A leucine sits on a short helical stretch of the target, a PRC domain containing protein from Streptomyces, with its greasy side chain within reach of a partner. A histidine lies one turn away, and a glutamate and an arginine occupy the loop just before. The binder facing this patch is a 67-residue miniprotein with two helices.

The target sequence: MAYDIWTYGERAAHAALLDLTGYRVEATDGFAGTVDKHEPTAGRAHVVVDTAPWIPGRRVIVPAGVVTSVDPDGERLDIGCSKQQIEDAPQFEPGPDRDQDDEEPHRMGLVDYYLAFFR

The starting binder: SIVDELRAILEKIKKALLRFYFWIQANAKGSRSYDELYRIHANMVQGYSQFKQGTKQLAEFFRRNGQ

Predicted complex (target, then binder):
């Protein structure tokens, strides 16, 4: 497990070079949504996953450390958690002056949640 | 402009690093060097990201101070 879940692992480091918007997100047990936004910067790297149509109207923050592989040719992103874990994740709620580049306060709940999977 | 030149350099570096990633997959899989090559690649991507961030800061500086 990475010490910093907001940094891509070495095998997925190339994700930081890509615009992942629109990539298909595959959980361990199937399609989990599409990438709505990508923050590539180490220390805060994540994707925002739009889970429509299987969970309409929900966006879920998936930390870079959860990403297991990125296939640019197939426009596919694999994550190390299940669809149920995505469904149970703390919800991403846009604020009135929300700028996704400065989402530091929301990260603490996400760290606690995702680290439970990796011990 | 200086910013345009830096962005052009960044684009070339990005393309080379993506080519390096694909080269590792196609040529080093199963070799004893596989993990080390990915580690080197990740270090280079980190350098690229820092350079990109600096270029963005410079562009913002000119936008604030050159208008």
């Amino acid at each position: 497990m990475a010490y910093d879940i907001w940094t891509y692992g070495e095998r997925a480091a190339h994700a930081a070079l890509l615009d992942l918007t629109g990539y298909r997100v595959e959980a361990t047990d199937g399609f989990a949504g599409t990438v709505d936004k990508h923050e590539p910067t180490a220390g805060r790297a994540h994707v925002v996953v739009d889970t429509a149509p299987w969970i309409p109207g929900r966006r879920v923050i998936v930390p870079a450390g959860v990403v297991t592989s990125v296939d640019p040719d197939g426009e596919r992103l694999d994550i190390g958690c299940s669809k149920q874990q995505i469904e149970d994740a703390p919800q991403f709620e846009p604020g009135p002056d929300r700028d996704q580049d400065d989402e530091e306060p929301h990260r603490m709940g996400l760290v606690d949640y995702y680290l439970a999977f990796f011990r | 402009s200086i910013v345009d030149e830096l962005r052009a350099i960044l684009e070339k570096i990005k393309k080379a690093l993506l080519r390096f990633y694909f080269w590792i997959q196609a040529n080093a899989k199963g070799s004893r060097s596989y993990d080390e090559l990915y580690r080197i690649h990740a270090n280079m991507v980190q350098g690229y990201s820092q350079f990109k961030q600096g270029t963005k800061q410079l562009a913002e500086f000119f936008r604030r101070n050159g208008q």

Every structure and every binding outcome here is predicted by computer, and none is measured.

That leucine is target L17, and in the starting model it is surrounded by binder K14, L17 and L18 from the first helix and V45 and Y48 from the second. Binder Y21 and H41 lie against target H14, while the early turns of the second helix meet target E10 and R11. Each mutant is compared with the working design, meaning the best version so far.

The first substitution is Y38→M, in the binder's second helix, where the tyrosine rests against target R11. Predicted binding is stronger, and M38 joins the working design. The methionine keeps the contact with R11, and binder Y21 gains a hydrogen bond to target H14. A slim, flexible side chain may fit along the arginine more easily than a rigid ring, letting its neighbours settle.

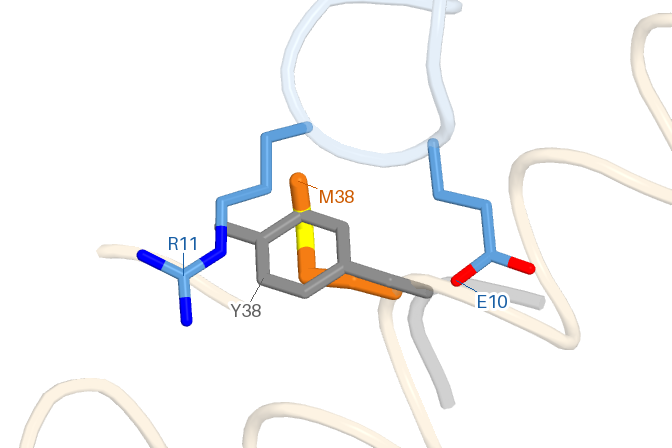
Binder Y38→M beside target E10 and R11, with the old side chain in gray, the new one in orange and target residues in blue. These views use one predicted model apiece and draw its polar contacts as dashes; the text goes by what most predictions agree on, which may be fewer bonds.

The next mutant combines Y21→V and A42→Y. Binder Y21, in the first helix, hydrogen bonds to target H14 and touches both it and P72, while binder A42, in the second, sits against target E10. The pair weakens predicted binding and is dropped. The valine still touches H14 but loses the hydrogen bond and the proline, and the new tyrosine spreads over target G9, E10 and A13. Lost reach at one position or added bulk at the other could be responsible.

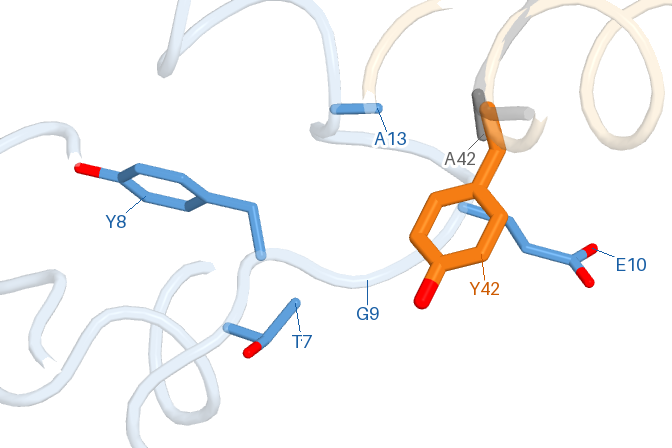
Binder A42→Y with target T7, Y8, G9, E10 and A13.

Farther along the second helix, S49→H replaces a binder serine that has no consistent contact with the target. This mutant is predicted to bind more weakly, so the serine stays. The histidine does reach target A16 and P40, and even hydrogen bonds to the backbone of A16. Those contacts alone don't explain the loss, though partly burying a polar ring may cost more than the bond repays.

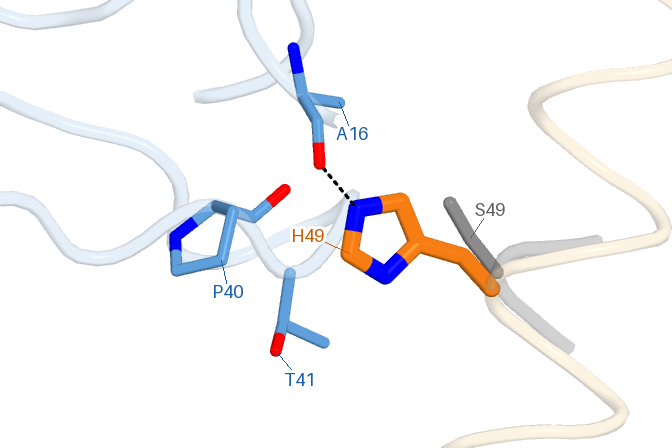
Binder S49→H near target A16, P40 and T41.

K14→Y puts an aromatic ring in the binder's first helix, where the lysine lies against target L17. Predicted binding is far weaker, and the substitution is discarded. The binder can no longer be placed on the target with confidence, so there are no new contacts to interpret. Perhaps a broad, stiff ring cannot follow the path that a flexible chain takes past the leucine.

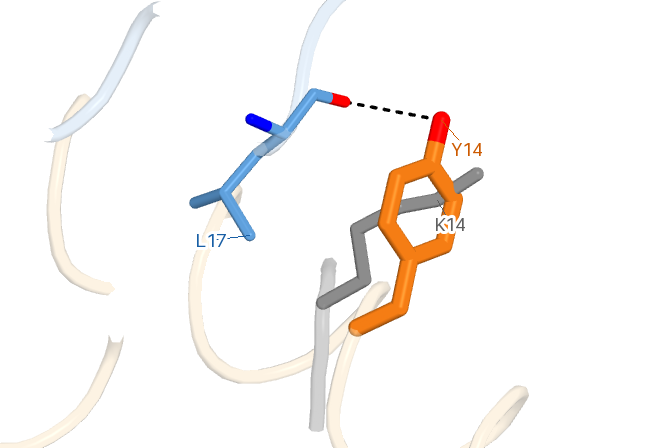
Binder K14→Y next to target L17.

R32→K, in the binder's loop, comes together with Q50→H in its second helix. Neither original residue keeps in touch with the target. Predicted binding is essentially unchanged, and neither substitution is kept. The replacements make no lasting contact either, which probably explains the indifference.

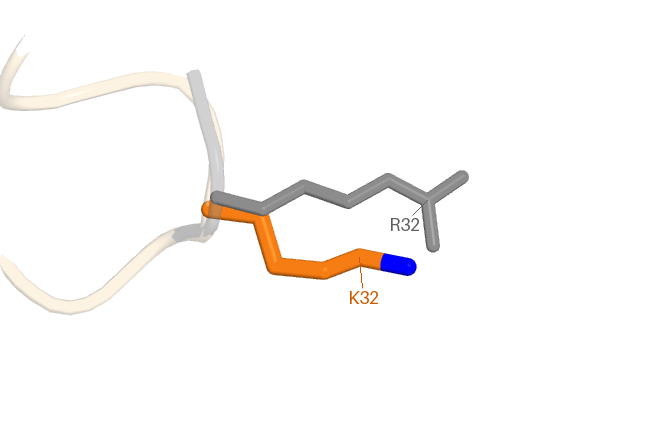
Binder R32→K, with no target residue close enough to be drawn.

K14→R exchanges the binder lysine beside target L17 for another positively charged residue. The prediction is for stronger binding, so the working design now carries R14 as well as M38. The arginine preserves the contact with the leucine and adds a hydrogen bond to its backbone. Unlike tyrosine, it has a flexible stem much like lysine's, and its longer reach likely brings a hydrogen bond donor to the backbone carbonyl.

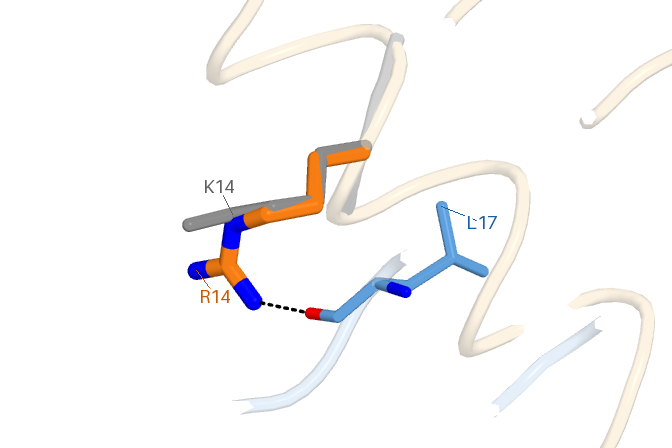
Binder K14→R alongside target L17.

In this working design, binder S49 just grazes target A16, and S49→L makes it larger and nonpolar. Predicted binding holds about level. The leucine settles against A16, a reasonable match for an alanine's methyl group, but that small patch apparently adds too little by itself. The working design keeps its serine.

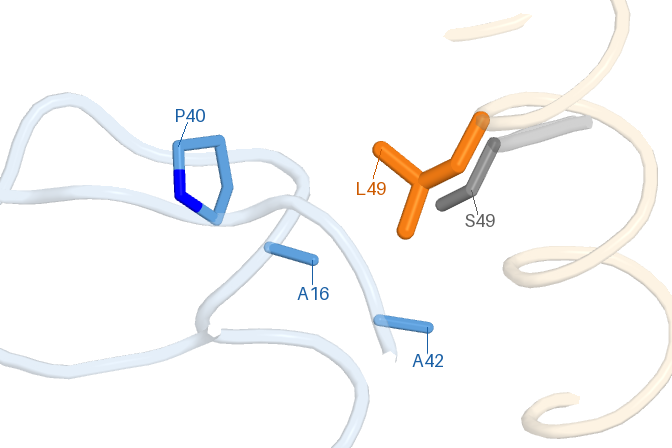
Binder S49→L facing target A16, P40 and A42.

Y21→N changes the binder tyrosine that hydrogen bonds to target H14 and lies against H14 and P72. Binding comes out far weaker in the prediction, and Y21 is retained. The asparagine touches H14 without the hydrogen bond, and both it and neighbouring binder F22 are out of contact with P72. Asparagine can form hydrogen bonds, so the likely problem is its short reach and lack of a ring, shortcomings it shares with the earlier valine.

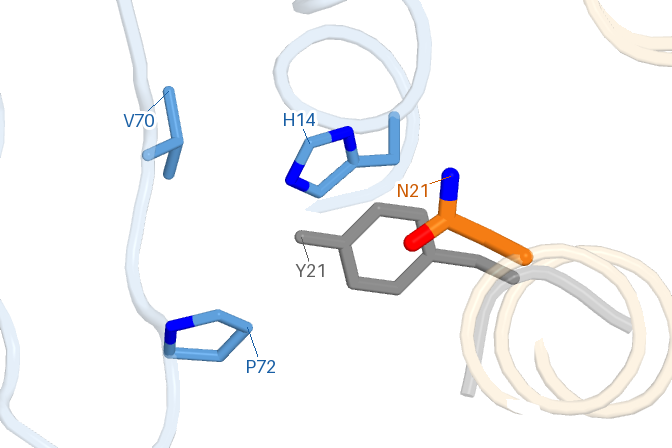
Binder Y21→N among target H14, V70 and P72.

Q53→L alters a glutamine in the binder's second helix that only brushes target T41 and R44. There is little change in predicted binding, and the working design stays as it is. The leucine skims T41 and nothing else, which suggests that it finds little surface to bury at this edge of the site.

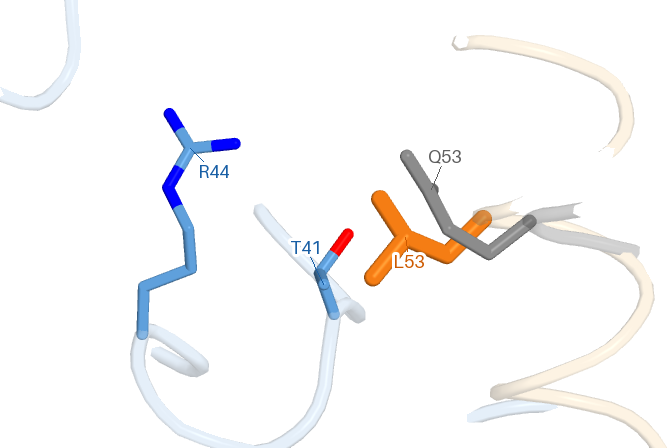
Binder Q53→L near target T41 and R44.

With R39→H, a binder arginine on the second helix, leaning on target E10, becomes a shorter polar ring. Predicted binding stays much the same, so R39 remains. The histidine touches E10 and hydrogen bonds to it, and binder Y34 picks up a contact with target R11. Both arginine and histidine are plausible partners for a glutamate, so this may be an even trade.

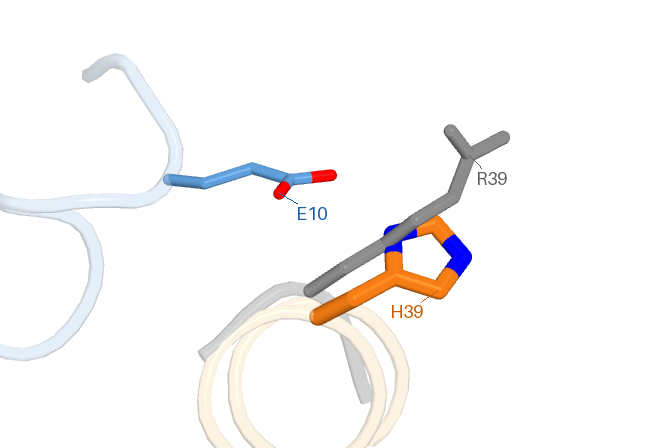
Binder R39→H opposite target E10.

R64→K falls near the end of the binder's second helix, where the arginine has no regular partner on the target. It makes no real difference to predicted binding and is not carried forward. The lysine has no partner either, and keeping the same charge away from the interface presumably changes little.

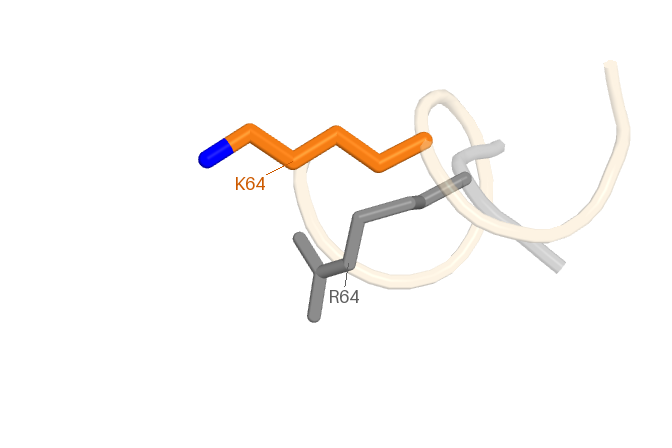
Binder R64→K, with no target residue near enough to show.

Another mutant pairs S49→L with K56→E. Binder S49 lightly touches target A16, and binder K56, two turns along the helix, holds its positive charge near that of target R44. Predicted binding is neither stronger nor weaker, and the pair is set aside. The leucine again rests on A16, while the glutamate forms no stable contact. Reversing the charge removes a possible repulsion, but that repulsion may be mild where water can screen it.

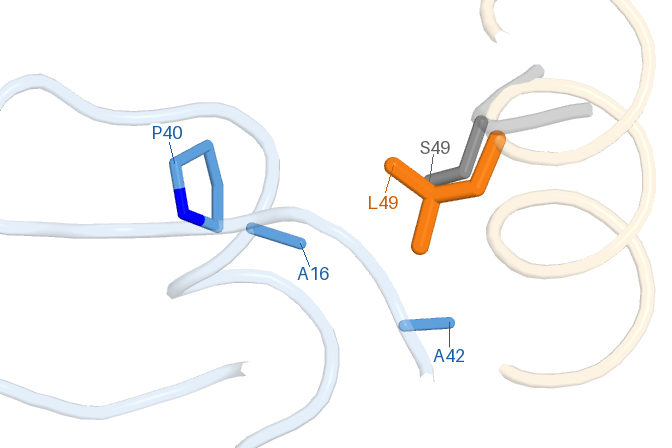
Binder S49→L, from the mutant that also carries K56→E, with target A16, P40 and A42.

Q53→L and K56→E together replace the binder glutamine at the fringe of target T41 and R44 and the binder lysine near R44. Again predicted binding hardly moves, and neither is adopted. Binder Y34 gains a contact with target R11, but neither new side chain stays in touch with the target. In both mutants containing it, E56 makes no salt bridge to R44, so it may be poorly placed for one.

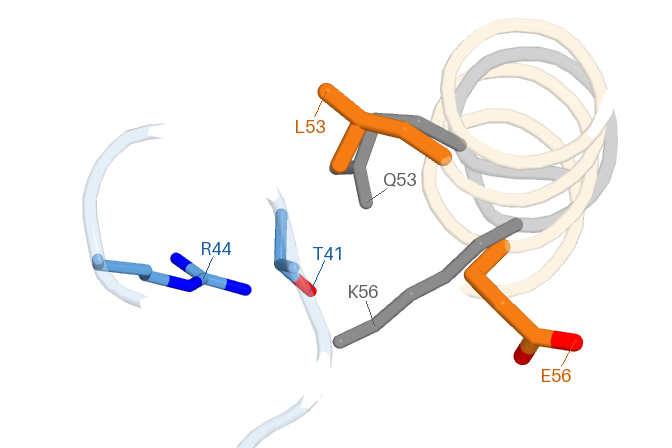
Binder Q53→L and K56→E beside target T41 and R44.

S49→N puts an amide in place of the binder serine that skims target A16. Predicted binding weakens, and the substitution is left behind. The asparagine makes only glancing contact with target A16, P40 and A42. As with histidine here, a polar group larger than serine's may lose some of its surrounding water among these nonpolar residues and get too little in return.

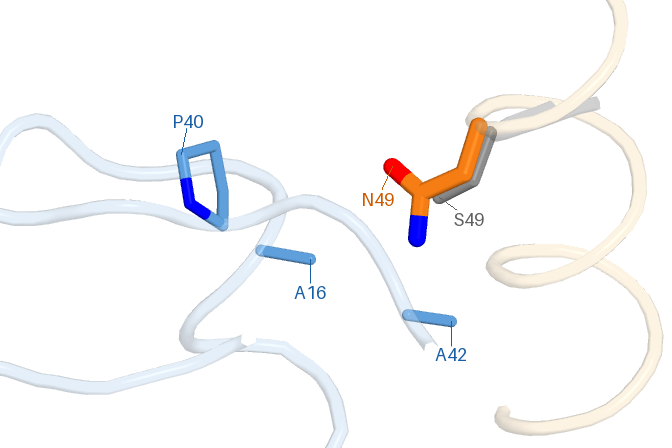
Binder S49→N near target A16, P40 and A42.

Back on the first helix, F22→R replaces the binder ring that lies on target P72. The mutant is predicted to bind about as strongly as the working design, which keeps F22. The arginine gives up the proline for a salt bridge with target D73, and binder R39 gains a salt bridge with target E10. The new charge pairs may roughly offset the lost nonpolar contact.

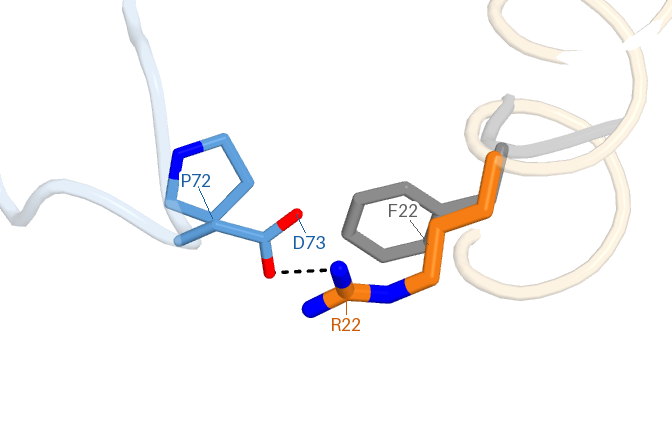
Binder F22→R with target P72 and D73.

S49→L and Q53→L change binder positions one helical turn apart, where the serine grazes target A16 and the glutamine brushes target T41 and R44. Predicted binding is far stronger, and both leucines enter the working design. L49 rests against A16, L53 only skims T41, and binder V45 gains a contact with target A13.

Neither substitution helps alone on the same background, so the gain belongs to the pair. The modest new contacts don't fully explain its size. One possibility is that the leucines support each other and steady the helix, extending a nonpolar stripe from V45 that seats better on the target.

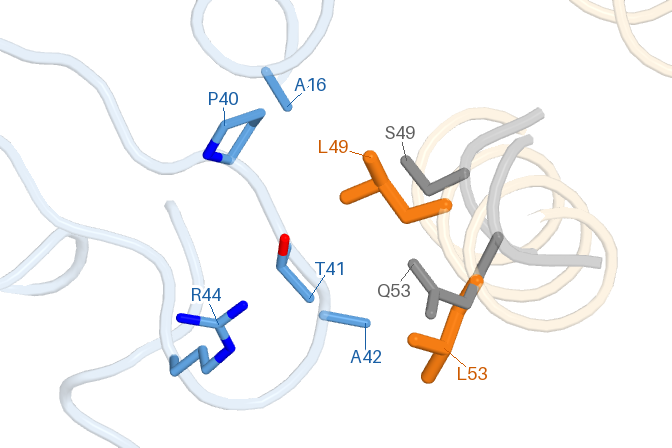
Binder S49→L and Q53→L with target A16, P40, T41, A42 and R44.

This last mutant is the best design overall, carrying K14→R, Y38→M, S49→L and Q53→L. Its interface is modelled with confidence, and its predicted binding is far stronger than that of the starting binder.

The final binder: SIVDELRAILEKIRKALLRFYFWIQANAKGSRSYDELMRIHANMVQGYLQFKLGTKQLAEFFRRNGQ

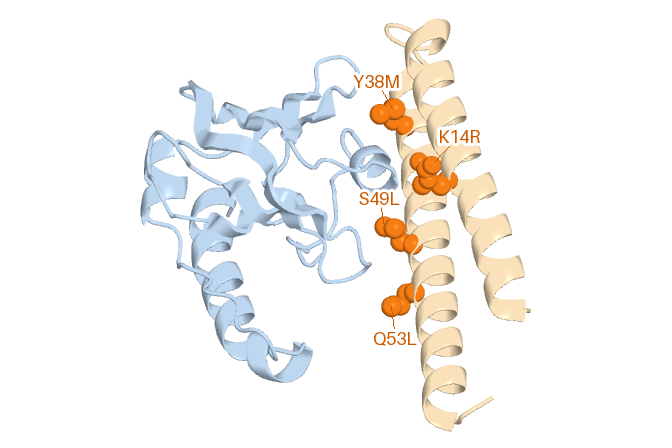
The whole final complex, with the target in pale blue, the binder in pale orange and the side chains that differ from the start as orange spheres.

The predictions favor a binder that wraps target L17 in nonpolar surface, here from binder L17, L18, V45 and Y48, and that meets target H14 with a tyrosine at position 21, able both to lie against it and to hydrogen bond. At binder position 14 they prefer a long, flexible arginine that reaches the backbone of target L17. At 38, methionine does better than tyrosine against target R11. Leucines at binder 49 and 53, toward target A16 and T41, pay off only as a pair.

There is more freedom around the rim. Binder 39 can face target E10 with arginine or histidine, and binder 22 can offer either a ring to target P72 or a positive charge to target D73. The substitutions tried at binder 32, 50, 56 and 64 bring no evident gain. What the predictions count against is a short side chain such as asparagine at 21, a stiff ring such as tyrosine at 14, and a polar group larger than serine at 49.